# Interface mutations in a minibinder against a Bacillota response regulator

A phenylalanine projecting from a helix is the most distinctive residue of the site studied here, on a response regulator from Bacillota. A 65-residue minibinder was modelled against this surface and mutated stepwise. All structures and binding outcomes below were predicted by computation, and none was measured.

Target sequence: MYRIAVLTNSRAQEAFWAEQILQFCAEHCLFPQMDCYHDQESFFEAARCDPLTNAVIALPGVDGLNAVEHLRALCPQTRVIWCSDLNFSLHAFRLRADYFLLEPVTEAALRQGFCIWLDQKNPAEQRRPDRNEHNKENDL

Starting binder: MEFSDETVERIIEEVKENPEEYSEEFREMVEAMEDMDPEERRRFMVYIENLMPESVERVIEAVNQ

Structure prediction before any mutation:
């Protein structure tokens, strides 16, 4: 079961993330428990009380970095998407985030991130004998 | 995709020798690998492939020529 938490600092971002995640989940027949937070204190209280399987951290600049660092100290196994206005893609790798998104977010990048983050379309999971994943390597 | 240590070295060399073929962002990511050990490089390549699949496909095609 997916327990998803979204941490943002604006109502507009919350609405965007909630709508995009729920739409993607519906398309893939996933029924997550999802909660949204506007402040780090309530987000981390919730994470301590009931472990998250997935998190979105969508905070600007250093606030996002501090939140991801804190999350990793508290929840080493939670799968993380980090979205920022600054290019923290290398920091995200070192903090073991599953995906990083630099604003402005495109629909294609967002959906790619959701695939990785929710383990949908698992290309590393290939069956052998028939190996005809369709020879496609150029379509995204 | 799994990347051998030798393939990663060839990727680093390809990007250094042909910087105009790759975006600045991709070049910076590949440059960061120079300081990583082999296991971290393989993990990082998977991460890069998830973020920038077209760039990885292009560089793989180039190193396999």
């Amino acid at each position: 079961m997916y327990r998803i938490a979204v941490l943002t600092n604006s109502r507009a971002q919350e609405a965007f993330w909630a709508e995009q995640i729920l739409q993607f989940c519906a398309e893939h027949c996933l029924f997550p428990q999802m909660d949204c937070y506007h402040d780090q204190e309530s987000f981390f209280e919730a994470a301590r009380c009931d472990p998250l399987t997935n998190a979105v951290i969508a905070l600007p600049g250093v606030d996002g970095l501090n939140a991801v660092e804190h999350l990793r100290a508290l929840c080493p196994q939670t799968r993380v998407i980090w979205c920022s206005d600054l290019n923290f893609s290398l920091h995200a790798f070192r903090l073991r985030a599953d995906y990083f998104l630099l604003e402005p977010v495109t629909e294609a990048a967002l959906r790619q991130g959701f695939c990785i983050w929710l383990d949908q379309k698992n290309p590393a999971e290939q069956r052998r004998p028939d190996r005809n994943e369709h020879n496609k390597e150029n379509d995204l | 995709m799994e990347f051998s240590d030798e393939t990663v070295e060839r990727i680093i060399e390809e990007v250094k020798e042909n910087p105009e073929e790759y975006s600045e962002e991709f070049r910076e990511m590949v440059e960061a690998m120079e300081d990583m050990d082999p296991e971290e490089r393989r993990r990082f390549m998977v991460y890069i492939e998830n973020l920038m699949p077209e760039s990885v496909e292009r560089v793989i095609e180039a190193v396999n020529q």

In the starting model, that phenylalanine, target F93, was surrounded by binder M36, from a loop, and by E40, R43, F44 and Y47, from helix 3. Binder A32 and F44 touched target L90, and binder E40 formed a salt bridge with target R94. Further along helix 3, N50 and L51 reached the target strand bearing Y99 and F100.

## 1. R43D+L51T

The modelled interface deteriorated sharply with R43D+L51T. Binder D43 still touched target F93 and removed a positive charge from beside target R96, but the smaller, more polar T51 kept only target Y99, losing F100. The binder shifted, and its Y47 parted from target S89. Neither mutation could be blamed individually.

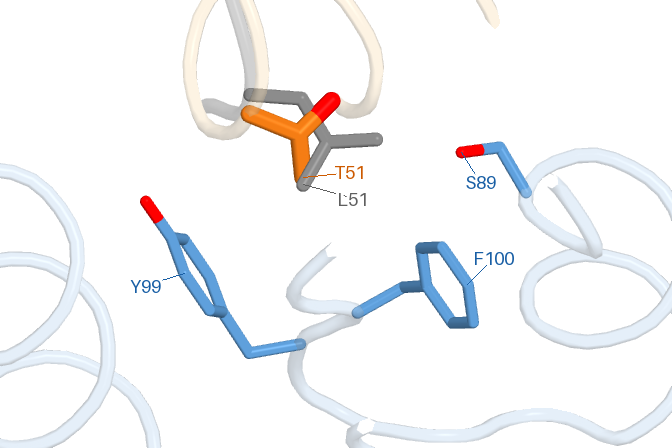
L51T near target S89, Y99 and F100, with the old side chain in gray, the new one in orange and target residues in blue. Throughout, dashed lines are the polar contacts of just the one model drawn; the text follows the consensus of the predictions, so the two can differ.

## 2. N50W

N50W was predicted to be strongly deleterious. The asparagine had rested against target Y99 and I116, whereas the variant could not be placed reliably. A large, rigid indole may not fit there.

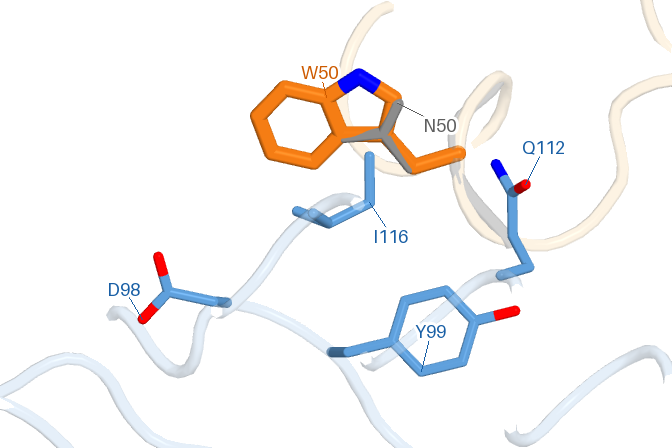
N50W superimposed on the earlier pose, with target D98, Y99, Q112 and I116.

## 3. R43T+N50W

With R43T+N50W, the design was far less likely to bind, by the model. Threonine removed the binder charge near target R96, yet no dependable binding mode emerged. The tryptophan, already damaging alone, was probably sufficient to explain this.

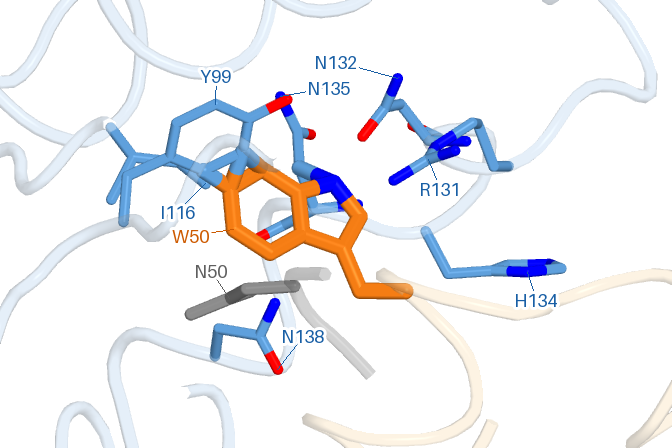
N50W with target Y99, I116 and residues from R131 to N138.

## 4. F44N

The predicted effect of F44N was strongly negative. Binder F44 had spanned target L90 and F93, and without it the model found no convincing complex. A small polar amide is presumably a poor cover for these hydrophobic side chains.

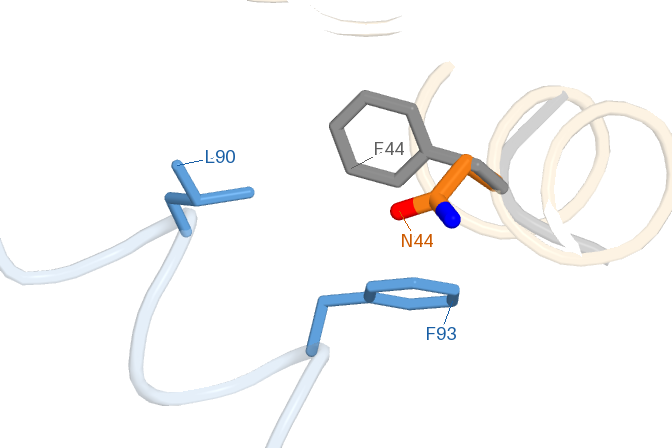
F44N overlaid on the earlier pose, beside target L90 and F93.

## 5. L51Y

The L51Y variant was predicted to bind much worse. Leucine had lain against target Y99 and F100, but with tyrosine the binder's placement became uncertain. The longer, hydroxyl-tipped ring may have matched that surface poorly.

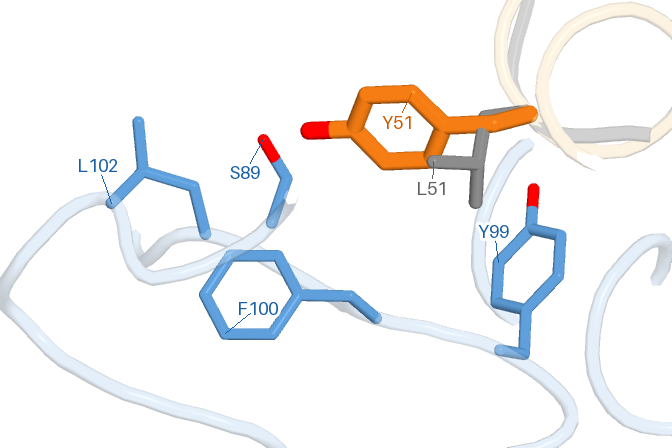
L51Y laid onto the earlier pose, with target S89, Y99, F100 and L102.

## 6. A32L

A32L, in binder helix 2, made the modelled interface deteriorate. Leucine touched target L90 just as alanine had, although the pose shifted. Binder R43 came against the like-charged target R96, and binder Y47 gained a hydrogen bond to target S89. The added bulk may have displaced the binder without finding a new partner.

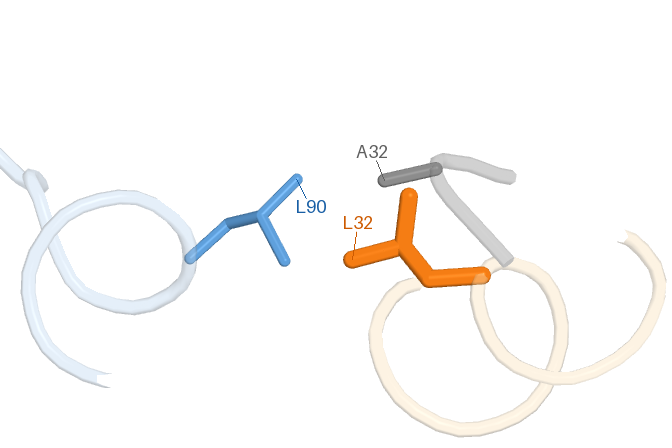
A32L beside target L90.

## 7. Y47F+L51I

Y47F+L51I was predicted to be beneficial and became the best design so far. Binder Y47 had contacted target S89 and F93 and hydrogen-bonded to the S89 backbone. In a shifted pose, F47 instead lay among target A92, F93, Y99 and F100. Binder I51 retained the leucine's partners, target Y99 and F100, while binder A32 drew back from target L90. Shedding the hydroxyl plausibly let the ring settle into more hydrophobic surroundings, although the two mutations were not tested separately.

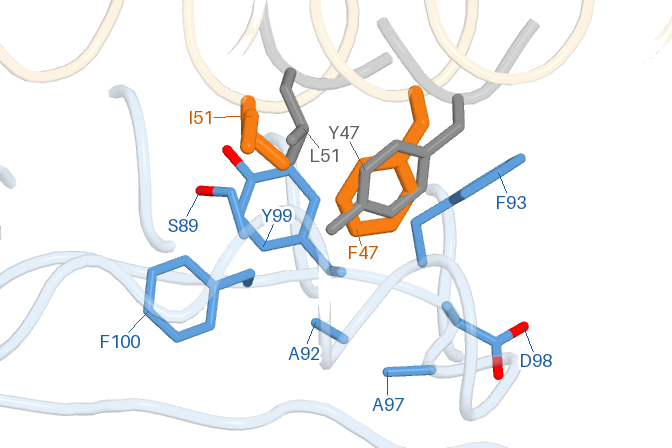
Y47F+L51I among target S89, A92, F93, Y99 and F100.

## 8. A32V+F44S

A large negative effect was predicted for A32V+F44S. The binder adopted a different pose, in which V32 met target F93 rather than grazing L90 as alanine had. Binder S44 kept target F93 but lost L90. Removal of the ring was a likely cause, given F44N, though valine may have contributed.

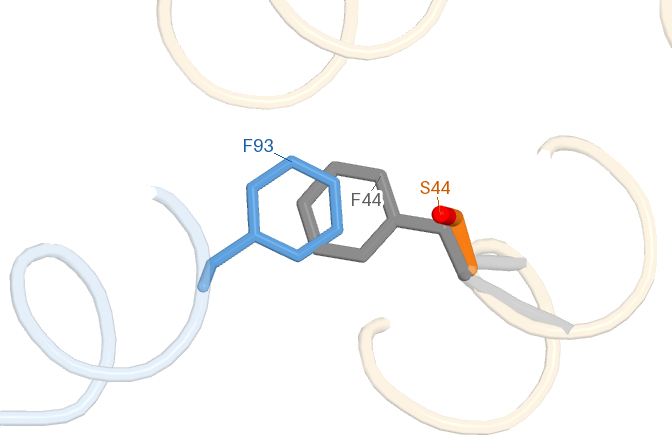
F44S near target F93, with the old binder superimposed on the new pose.

## 9. N50R

N50R made the design more likely to bind, by the model, and was carried forward. Both side chains leaned on target I116, so the contacts did not explain the gain. A positive charge might suit the nearby acidic target D98.

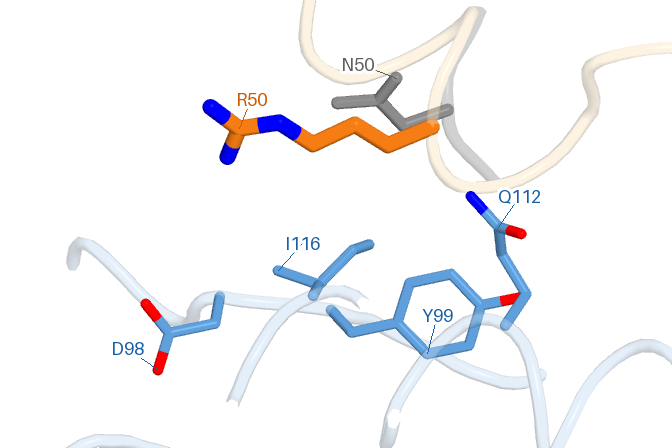
N50R with target D98, Y99, Q112 and I116.

## 10. M1S+R50V

M1S+R50V was predicted to be roughly neutral and was not retained. Binder position 1 made no lasting contact in either form, and V50 touched target Y99 where arginine had touched I116. A charge at position 50 therefore seemed dispensable, with compact hydrophobic packing perhaps serving as well.

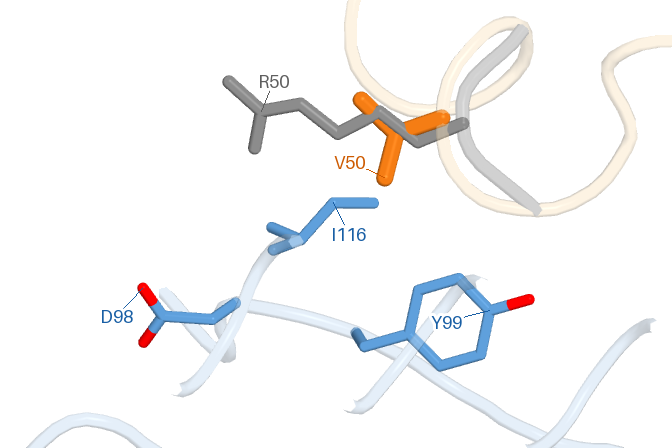
R50V with target D98, Y99 and I116.

## 11. E25Q+M29N

The modelled interface improved with E25Q+M29N, and both helix 2 mutations joined the best design so far. Binder Q25 kept the glutamate's contact with target L102, added target N87 and hydrogen-bonded to target S89. Where binder M29 had simply rested on target S89, N29 formed hydrogen bonds with both N87 and S89. Binder F44 also gained contact with target S89. Amides both donate and accept hydrogen bonds, which probably suited this polar patch, but the credit belonged to the pair.

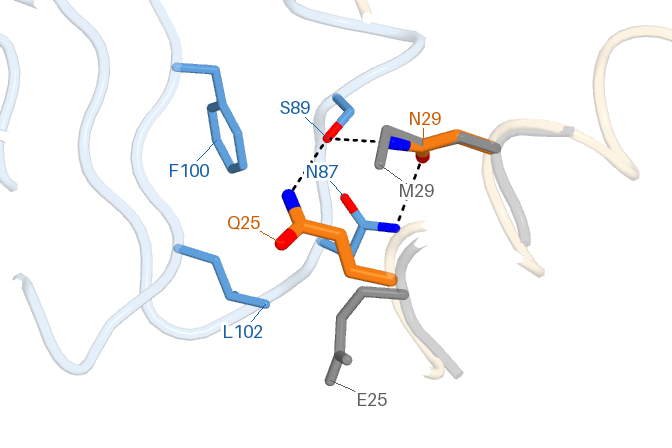
E25Q+M29N facing target N87, S89, F100 and L102.

## 12. M36E+F47V

M36E+F47V was predicted to bind far worse. Binder M36 had only brushed target L90 and R94, whereas F47 had sat against target A92 and F93. The variant had no trustworthy placement. Losing the ring seemed the likelier cause, although the new charge in the loop could not be excluded.

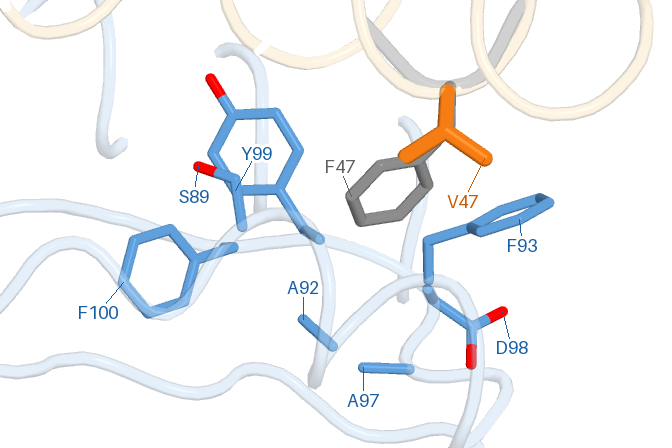
F47V overlaid on the earlier pose, with target S89, A92, F93, Y99 and F100.

## 13. I51Y

For I51Y, the predicted effect was negative. Tyrosine preserved the contacts with target Y99 and F100 and added a hydrogen bond to target S89. However, binder Q25 lost its own bond to that serine, and the backbone of binder R50 lost one to target Q112. The new bond apparently came at the expense of existing ones.

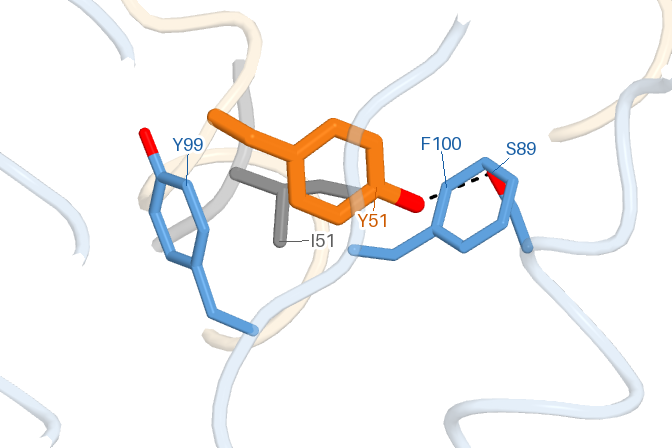
I51Y beside target S89, Y99 and F100.

## 14. I51R

By the model, I51R left the design much less likely to bind. Arginine hydrogen-bonded to target S89 and the F100 backbone and still lay against F100, but no longer against Y99. The binder R50 backbone exchanged its bond to target Q112 for one to Y99, and binder Q25 again lost its bond to target S89. New polar contacts seemed unable to replace aliphatic packing here.

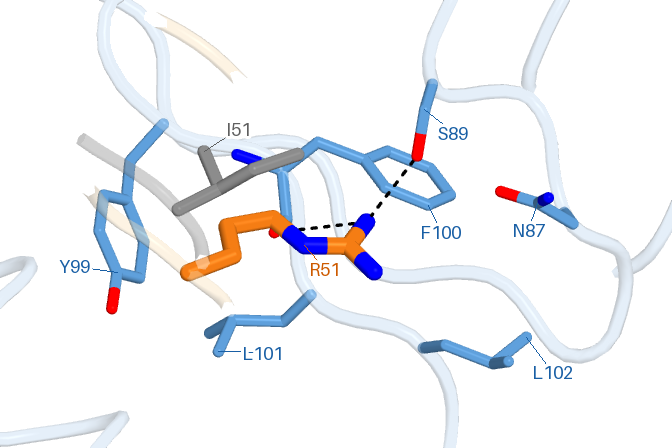
I51R with target N87, S89 and Y99 to L102.

## 15. F44A+R50N

F44A+R50N caused the modelled interface to deteriorate severely. Binder A44 retained target F93 but lost S89 and L90. Binder R50 had by now been touching target Y99 and I116 and bonding to the D98 backbone and Q112, whereas N50 made no stable contact. The pose shifted, and binder N29 lost its bond to target S89. Earlier single mutations at both positions suggested that each change contributed.

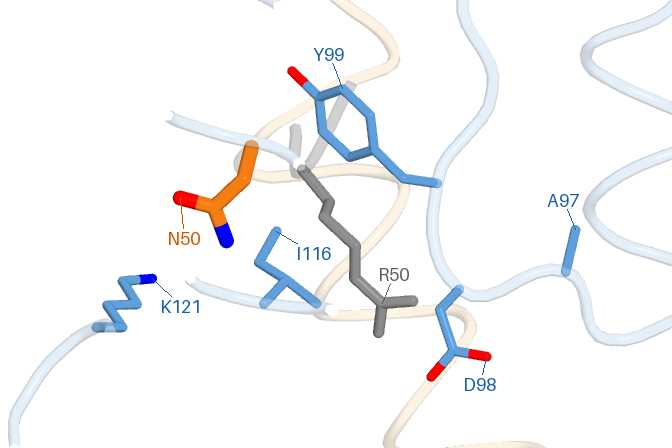
R50N with target A97, D98, Y99, I116 and K121.

## 16. M36Y+F44H

M36Y+F44H was predicted to be deleterious. Both new rings met target F93, but H44 lacked the phenylalanine's contacts with target S89 and L90. As the pose shifted, binder A32 regained target L90 and binder Q25 moved from target L102 onto S89. Binder N29 lost its bond to target N87, binder E40 lost its salt bridge, and binder R43 approached target R96. Histidine may have been too polar a substitute, though its effect was not isolated.

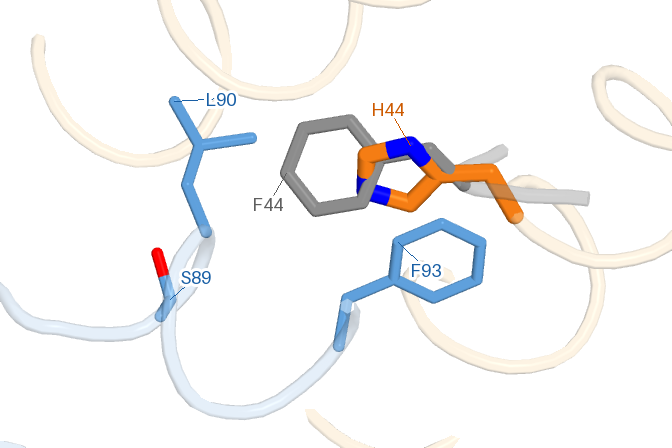
F44H beside target S89, L90 and F93.

## 17. F44R

Much worse binding was predicted for F44R. The phenylalanine had covered target S89, L90 and F93, and with arginine no credible complex was obtained. A long, charged side chain apparently could not stand in for the hydrophobic ring.

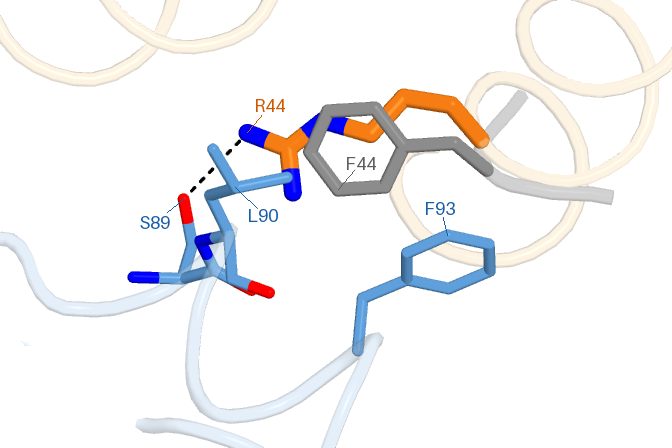
F44R superimposed on the earlier pose, with target S89, L90 and F93.

## 18. R43L+P53H

R43L+P53H left predicted binding essentially unchanged and was not adopted. Leucine touched target F93 as arginine had, suggesting that a nonpolar stretch of side chain sufficed. In binder helix 4, H53 gave up the proline's marginal contact with target Q112, and the binder R50 backbone lost its bond to that residue without evident cost.

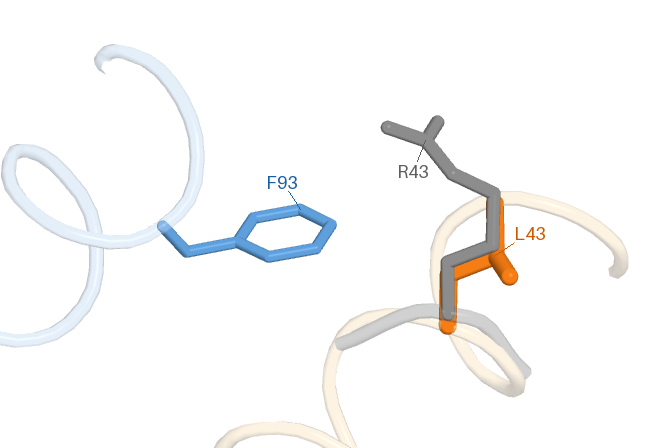
R43L beside target F93.

## What the target wants from a binder

The best design overall carried E25Q+M29N+Y47F+N50R+L51I. It had a confidently modelled interface and was predicted to bind far better than the starting design.

Final binder: MEFSDETVERIIEEVKENPEEYSEQFRENVEAMEDMDPEERRRFMVFIERIMPESVERVIEAVNQ

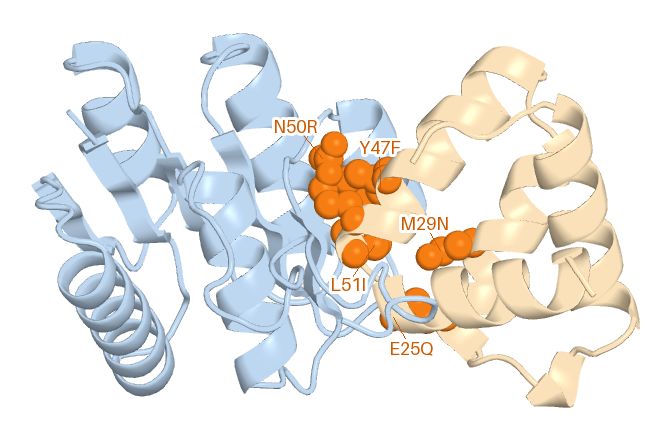
The final complex, with the target in pale blue, the binder in pale orange and side chains differing from the start as orange spheres.

The predictions favored a hydrophobic core on binder helix 3: F44 across target S89, L90 and F93, F47 against target A92 and F93, and an aliphatic I51 on target Y99 and F100. Polar contacts bordered it, with the binder amides Q25 and N29 engaging target N87 and S89, binder E28 bonding to target N87, and binder E40 pairing with target R94. Binder position 50 favored arginine over asparagine. In paired mutations, valine was tolerated there, as was leucine at position 43.

The predictions disfavored every variant that replaced binder F44, as well as tryptophan at position 50, tyrosine or arginine at 51, and leucine at 32. Additional hydrogen bonds from position 51 brought no predicted benefit when they displaced contacts that the binder already made.